Minibinder variants against Fokinia RsfS

The target is ribosomal silencing factor RsfS from Fokinia.

Target sequence: MQNMYDVVCKPSIERLRQAKAYDICCYAIKDSIIAEYVIIAECTSTRHAISTANDILEYLKILGISSAMVEGIRSGEWILLDIGTVIMHIFTKESREYYSLEEFMTNSGAIIMQGEV

Starting binder sequence: MKILEIATPEELKELAEFIKQLYEIKKQPKTPETEKREQELLFKLKRKGKDIFRKAGVSPDFYFWLIMYLESLVKYEQ

Predicted starting complex, target first:
Amino acid sequence: MQNMYDVVCKPSIERLRQAKAYDICCYAIKDSIIAEYVIIAECTSTRHAISTANDILEYLKILGISSAMVEGIRSGEWILLDIGTVIMHIFTKESREYYSLEEFMTNSGAIIMQGEV
Amino acid sequence: MKILEIATPEELKELAEFIKQLYEIKKQPKTPETEKREQELLFKLKRKGKDIFRKAGVSPDFYFWLIMYLESLVKYEQ
Repeated sequence: MQNMYDVVCKPSIERLRQAKAYDICCYAIKDSIIAEYVIIAECTSTRHAISTANDILEYLKILGISSAMVEGIRSGEWILLDIGTVIMHIFTKESREYYSLEEFMTNSGAIIMQGEV
Repeated sequence: MKILEIATPEELKELAEFIKQLYEIKKQPKTPETEKREQELLFKLKRKGKDIFRKAGVSPDFYFWLIMYLESLVKYEQ
């Protein structure tokens, strides 16, 4: 694998867009052991977030990643998909505002790679 | 940060130790052996982090937040 941004992040962002998720952002985290890239996306409802997460999981299987770790999918308020070097967070609007994860990441030195406001 | 109040000092020390070991592995050449060890340690780190929050009855997604916070501290201590 040459570049996780091009191989995983860009296609995943396109799949998120196709699923009608919005405000999709990708961040790079320098020298991180937990993730090289973090994708954050917003959905209109918990049902929408769950459906979107499942679509991404199917896509990850096509990429050969069938053992992705998943958290929060039953509630759908904050879903985390962990594929090792890329971590994807899918939020409802209320949860995204409440947890303010992006503010925390940028204050910790994460650099935005691609933003869709 | 209230998420730090959920983990005990002993749990925080254990997570920080995993993080330190992972940074040591990242200094080594990437071989199949070092990559396997890295993945094993990452799995343990993430599982431990998630279990802390599961026990407390809150979202295990907070493991990401906690580990990001701890890794920033480990970097500055080195």

All structures here are predicted, and every binding outcome is computed from them rather than measured.

1. Binder Asp61 to Pro replaces a helix 3 residue that rests against target Glu71, Trp78 and Leu80, with its negative charge close to that of the glutamate. If this mutation is made, binding is predicted to be better than for the starting design, and the variant becomes the current lead. Pro61 keeps the contacts with target Trp78 and Leu80, although binder Tyr63 loses a hydrogen bond to target Asp82. The gain probably comes from removing charge repulsion and presenting a nonpolar ring to a largely nonpolar patch.

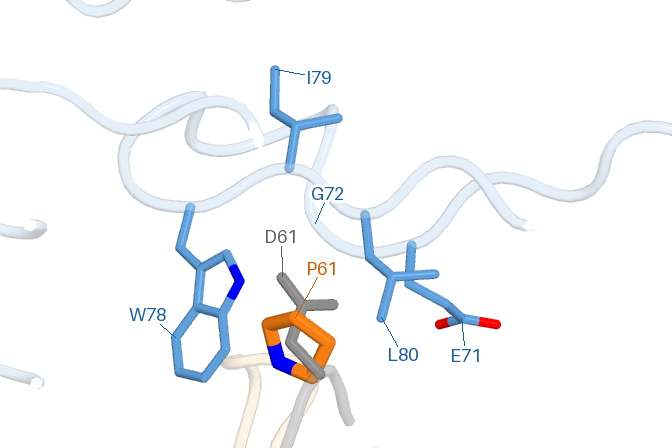
Binder Asp61 to Pro near target Glu71, Trp78 and Leu80, with the old side chain gray, the new one orange and target residues blue. Only one of the repeated predictions is pictured each time, with dashes for its possible hydrogen bonds; a bond that most other predictions lack is treated as absent in the text.

2. This variant combines binder Met1 to Phe, Phe62 to Tyr and Glu71 to Arg. Met1 has no stable contact, Phe62 lies against target Trp78 and Tyr99, and binder Glu71 hydrogen-bonds to target Ser32 and the Ile33 backbone. The mutations leave the predicted hold on the target far looser than the current lead's, and are dropped. No reliable bound arrangement emerges. Arginine may be unable to replace glutamate as a hydrogen-bond acceptor, but its effect is not isolated.

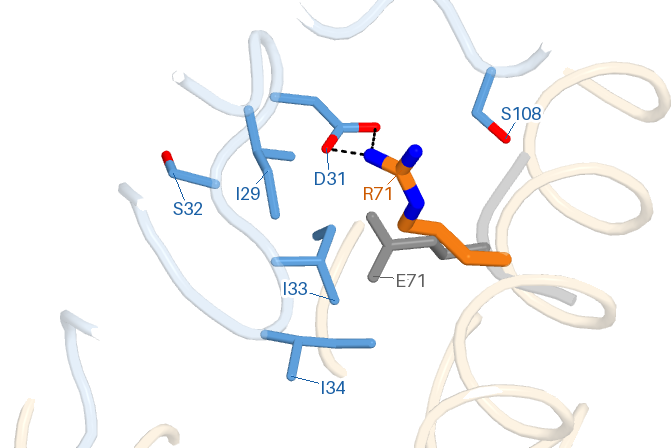
Binder Glu71 to Arg beside target Asp31, Ser32, Ile33 and Ile34.

3. The binder mutations are Ile19 to Ser, Leu45 to Arg, Tyr69 to Leu and Glu71 to Leu. Ile19 touches target Ile33, Leu45 grazes it, Tyr69 meets target Phe104, and binder Glu71 hydrogen-bonds to target Ser32 and Ile33. Of the two designs, the current lead is by far the better predicted binder and stays. The variant cannot be placed on the target with confidence. Losing the glutamate's hydrogen bonds is again a possible cause, as is poorer nonpolar cover for target Ile33.

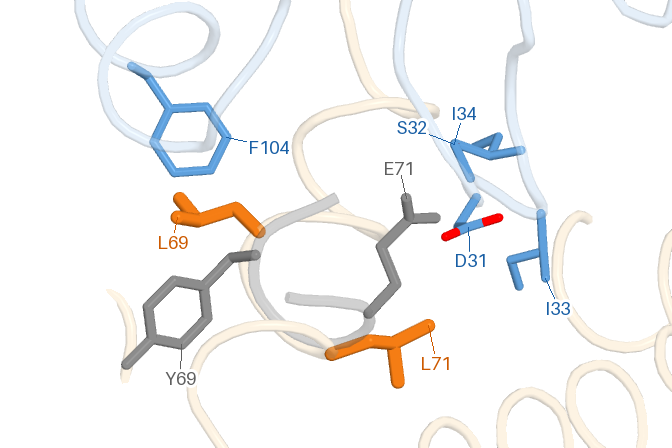
Binder Glu71 to Leu and Tyr69 to Leu, laid onto the earlier design's pose, with target Ser32, Ile33 and Phe104.

4. Binder Lys44 to Glu, Phe62 to Leu and Trp65 to Met come together. Lys44 makes no lasting contact, Phe62 touches target Trp78 and Tyr99, and Trp65 touches target Leu101 and Phe104. With these installed, the design is expected to be a superior binder, and all three carry forward. Leu62 and Met65 keep their predecessors' partners, and Met65 also reaches target Trp78. Smaller, more adaptable side chains may fit better among the target's aromatic rings, though no single mutation can be credited.

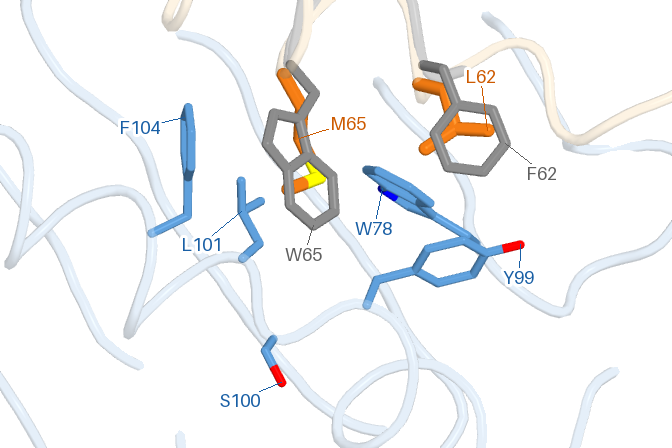
Binder Trp65 to Met and Phe62 to Leu among target Trp78, Tyr99, Leu101 and Phe104.

5. The binder receives Lys13 to Ala, Gln39 to Lys, Ser59 to Pro and Pro60 to Val. The first two positions have no regular target partner, Ser59 brushes target Trp78 and Tyr99, and Pro60 touches target Glu71. When it comes to this set, modelled binding gets better, and the variant becomes the current lead. Pro59 settles against target Tyr99, while Val60 keeps the glutamate contact. Proline may steady the loop entering helix 3, but the four effects cannot be separated.

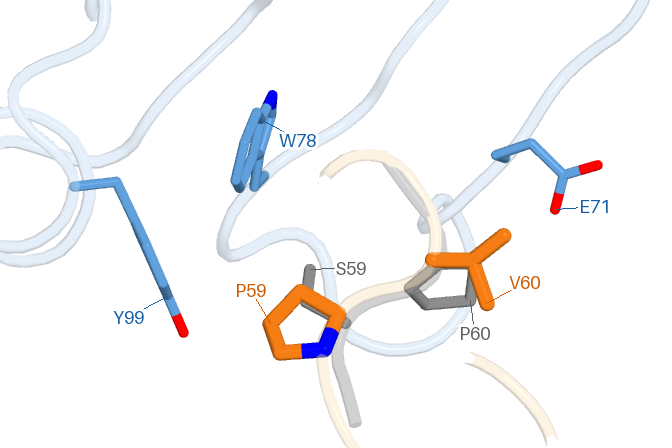
Binder Ser59 to Pro and Pro60 to Val with target Glu71, Trp78 and Tyr99.

6. Binder Leu22 to Ile alters a helix 1 residue that sits against target Ile33. Predicted target engagement is comparable to that of the current lead, which is retained. Ile22 still touches target Ile33 and binder Lys26 joins it, while binder Tyr23 loses its hydrogen bond to the target Asp31 backbone. Either isomer seems to supply enough nonpolar surface here.

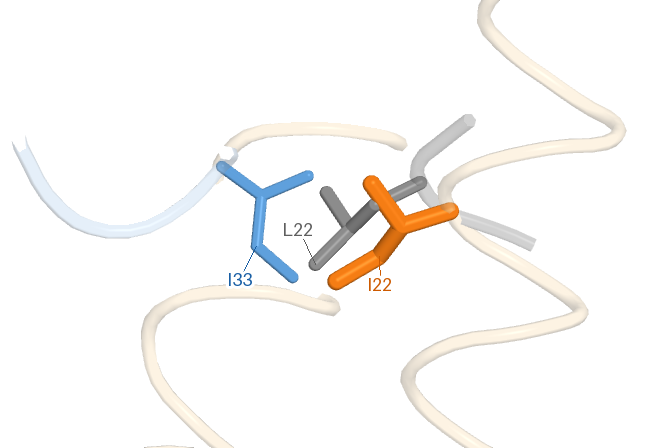
Binder Leu22 to Ile next to target Ile33.

7. This variant carries binder Met1 to Ala, Lys46 to Tyr, Pro61 to Ala and Phe64 to Met. In the current lead, Met1 touches target Tyr99, Lys46 forms a salt bridge with target Asp82, and Pro61 meets target Glu71, Trp78 and Leu80. Phe64 sits among target Ile34, Val38, Ile87, His89, Leu101 and Met105. If these mutations are made, binding is predicted to be far poorer, so none is kept. The variant's placement is too uncertain to assign contacts. Removing the ring from that pocket and breaking the salt bridge are both plausible causes.

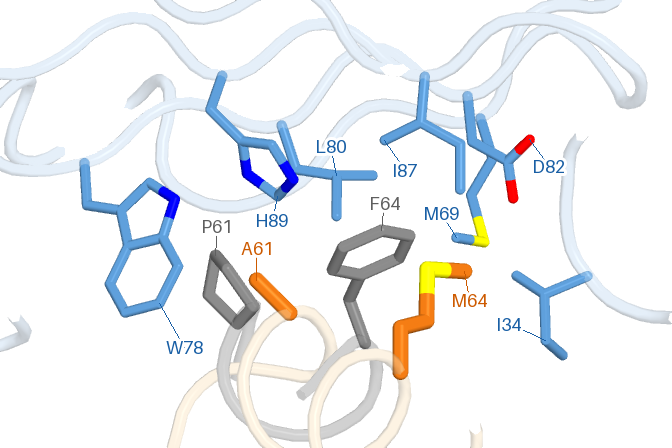
Binder Phe64 to Met and Pro61 to Ala with target Ile34, Trp78, Leu80, Ile87 and His89.

8. Binder Ile19 to Phe, Pro61 to Lys and Tyr69 to Phe are combined. Ile19 contacts target Ile33, Pro61 contacts target Glu71, Trp78 and Leu80, and Tyr69 contacts target Phe104. The mutations leave the modelled grip much looser, and the current lead stands. Phe19 shifts to target Ile34, and Phe69 only skims target Phe104. Lys61 hydrogen-bonds to the target Trp78 backbone but forms no salt bridge with target Glu71, and binder Arg54 loses its own bridge to that residue. The bulkier side chains at 19 and 61 may disturb the surrounding fit.

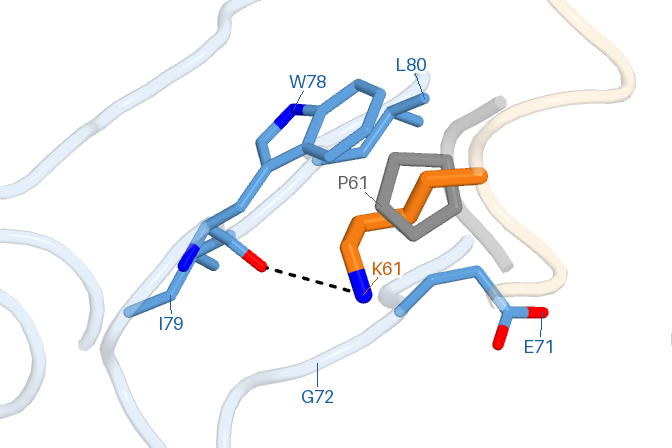
Binder Pro61 to Lys beside target Glu71, Trp78, Ile79 and Leu80.

9. Binder Ile3 to Val shortens a residue in the N-terminal loop that has no consistent target contact. Between the current lead and this variant, neither is predicted to bind better, so Ile3 stays. Val3 also has no regular partner, which probably explains why losing a carbon matters so little.

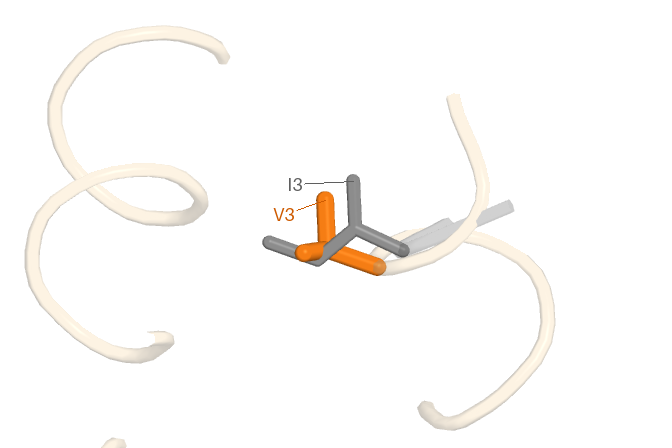
Binder Ile3 to Val, with no target residue near enough to be drawn.

10. Binder Tyr69 to His swaps a helix 3 ring that leans on target Phe104. With histidine installed, the design is expected to be an equivalent binder, and the current lead is unchanged. His69 keeps that contact, while binder Met68 trades target Met105 for Ile34. A smaller, more polar ring apparently serves about as well here.

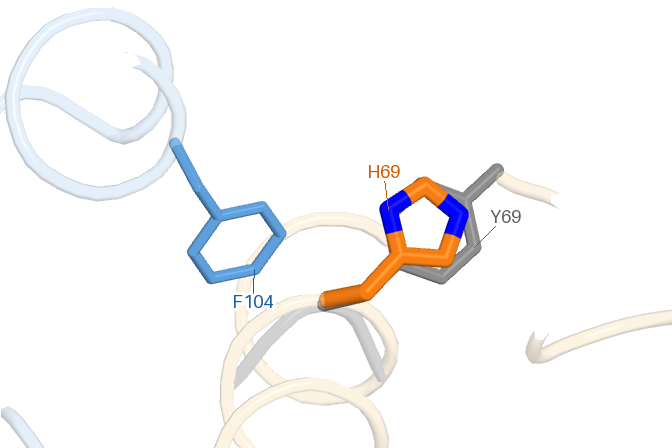
Binder Tyr69 to His next to target Phe104.

11. Binder Leu62 to Ala, Tyr63 to Glu and Met68 to Lys all lie in helix 3. Leu62 touches target Trp78 and Tyr99, Tyr63 touches target Ile34 and Leu80, and Met68 touches target Ile29, Phe104 and Met105. For this combination, computed binding gets much worse, and the variant is set aside. Ala62 retains only target Trp78, Glu63 has no stable partner, and Lys68 lies against target Ile34 and Phe104. Putting charges where nonpolar surfaces meet is the likely cost.

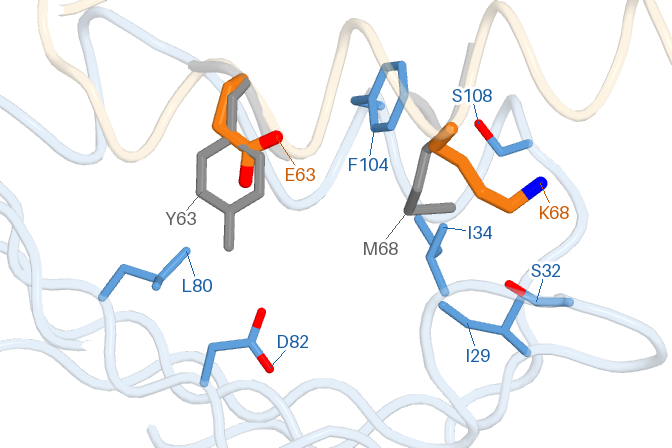
Binder Met68 to Lys and Tyr63 to Glu with target Ile29, Ile34, Leu80, Asp82 and Phe104.

12. The binder mutations are Ile19 to Val, Leu42 to Ser, Met65 to Gly and Lys75 to Asn. Ile19 and, marginally, Leu42 touch target Ile33. Met65 meets target Trp78, Leu101 and Phe104, and Lys75 hydrogen-bonds to the backbone of target Lys30 and Asp31. Predicted engagement is reduced relative to the current lead, which stays. Val19 keeps its contact and Ser42 has none, while Gly65 only grazes target Phe104 and Asn75 scarcely reaches target Asp31. Lost packing, lost hydrogen bonds and glycine's tendency to loosen helices could each contribute.

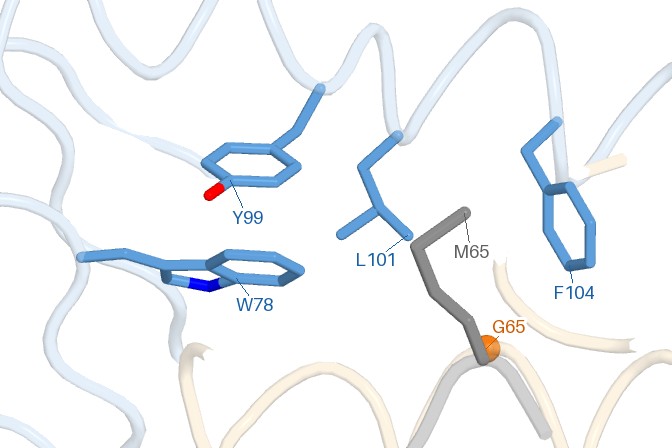
Binder Met65 to Gly among target Trp78, Tyr99, Leu101 and Phe104.

13. This variant has binder Val60 to Ala, Ile67 to Val and Leu73 to Gln. Val60 rests on target Glu71 and Ile67 on target Ile34, while Leu73 has no lasting contact. If these mutations are made, binding is expected to be poorer, and they are not adopted. Ala60 hardly reaches the glutamate. Val67 still meets target Ile34, but binder Tyr63 loses that residue and binder Ile19 loses target Ile33. Looser packing around this target loop may outweigh the gains, which include a restored hydrogen bond from binder Tyr63 to target Asp82.

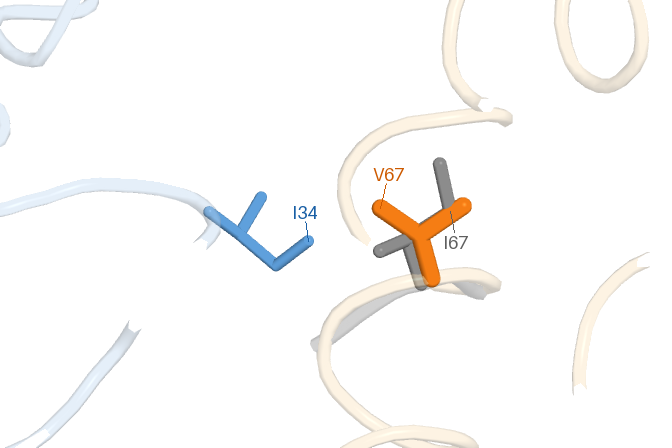
Binder Ile67 to Val next to target Ile34.

14. Binder Tyr63 to Asn replaces the helix 3 ring that spans target Ile34 and Leu80. The mutation leaves the predicted hold far looser than the current lead's, so tyrosine stays. Asn63 makes no steady contact, and no other contacts change. A short polar side chain probably cannot cover these nonpolar residues, which suggests that losing Tyr63 also matters in variant 11.

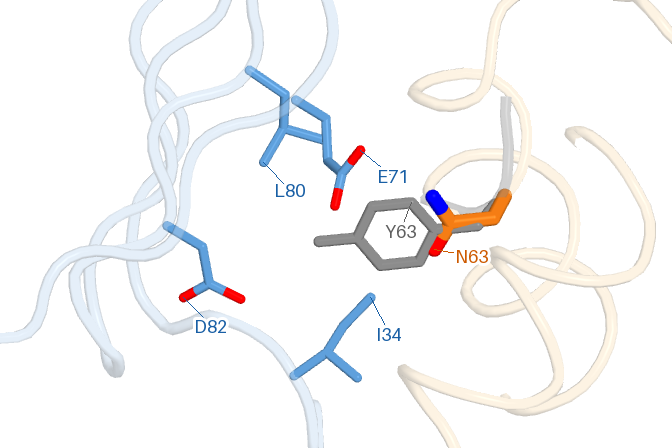
Binder Tyr63 to Asn with target Ile34, Glu71, Leu80 and Asp82.

15. Binder Leu42 to Ile changes a helix 2 residue that only just reaches target Ile33. Of the current lead and the variant, neither is the better predicted binder, and Leu42 is retained. Ile42 is just as peripheral, which probably accounts for the tolerance. Binder Glu71 gains a hydrogen bond to the target Ile34 backbone without evident benefit.

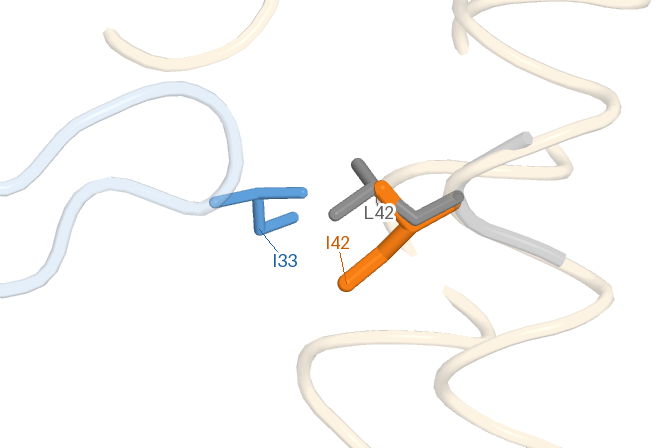
Binder Leu42 to Ile near target Ile33.

16. Binder Met65 to Pro, Ile67 to Leu and Tyr69 to Ala fall within helix 3. Met65 contacts target Trp78, Leu101 and Phe104, Ile67 contacts target Ile34, and Tyr69 contacts target Phe104. With these installed, the design is predicted to be a greatly inferior binder and is discarded. The binder shifts on the target: Pro65 keeps only target Phe104, Leu67 brushes target Ile34, and Ala69 has no stable contact. Binder Lys50 also loses its salt bridge to target Glu71. Proline, which suits the first turn of a helix, may distort this one further along and compound the lost packing.

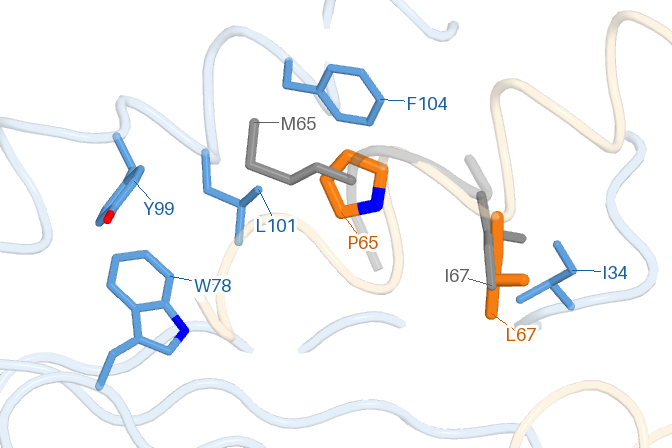
Binder Met65 to Pro and Ile67 to Leu with target Ile34, Trp78, Leu101 and Phe104.

17. Binder Leu62 to Ala trims a side chain lying against target Trp78 and Tyr99. For this mutation alone, modelled binding stays about where it was, and the current lead is kept. Ala62 touches only target Trp78, but binder Ile3 now reaches target Tyr99 and binder Pro59 reaches target Trp78, perhaps compensating. This points to the mutations at 63 and 68 as the main trouble in variant 11.

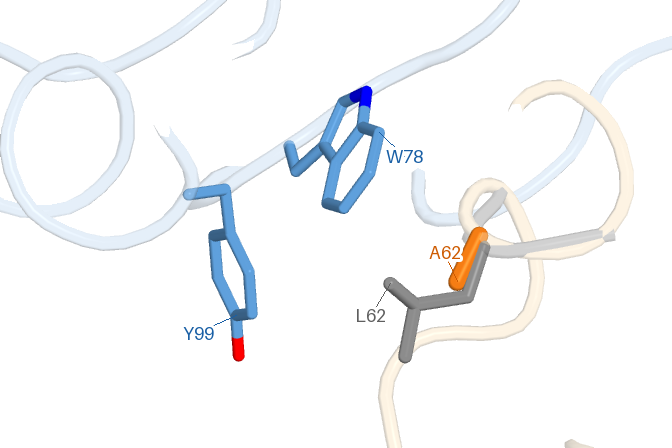
Binder Leu62 to Ala beside target Trp78 and Tyr99.

The best design overall is variant 5, which is predicted to bind far better than the starting design. It carries Lys13 to Ala, Gln39 to Lys, Lys44 to Glu, Ser59 to Pro, Pro60 to Val, Asp61 to Pro, Phe62 to Leu and Trp65 to Met.

Final binder sequence: MKILEIATPEELAELAEFIKQLYEIKKQPKTPETEKREKELLFELKRKGKDIFRKAGVPVPLYFMLIMYLESLVKYEQ

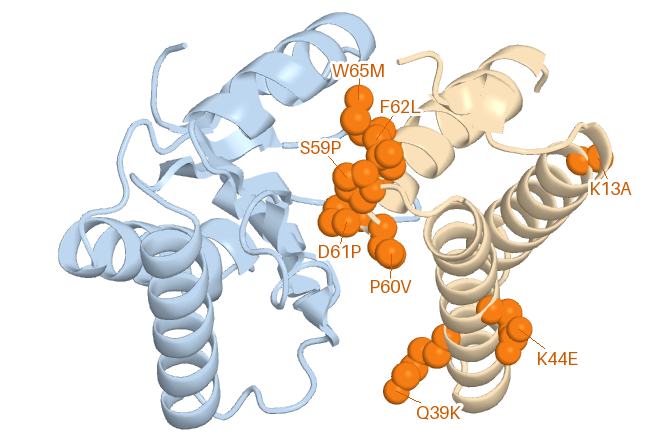
The whole final complex, with the target pale blue, the binder pale orange and side chains that differ from the start as orange spheres.

Against this target, the predictions favor a largely nonpolar face on binder helix 3. The clearest evidence is for a large ring at binder position 63, where tyrosine covers target Ile34 and Leu80. Variants with several mutations also support keeping binder Phe64 in its hydrophobic pocket, Ile67 against target Ile34, and flexible nonpolar methionines at 65 and 68 around target Phe104. At binder position 61, near target Glu71 and Trp78, compact, uncharged proline is favored over aspartate.

Around that face, the favored designs keep complementary polar groups, though none is tested alone. Binder Lys46 pairs with target Asp82, binder Lys50 and Arg54 pair with target Glu71, and binder Glu71 and Lys75 hydrogen-bond to the target loop from Lys30 to Ile33. There is room for similar side chains at binder positions 3, 22 and 42, for histidine at 69 and for alanine at 62.

The predictions disfavor a short polar residue at binder position 63. They also disfavor combinations that put charges at 63 and 68, lysine at 61, or glycine or proline at 65, and those that remove binder Phe64 or Glu71.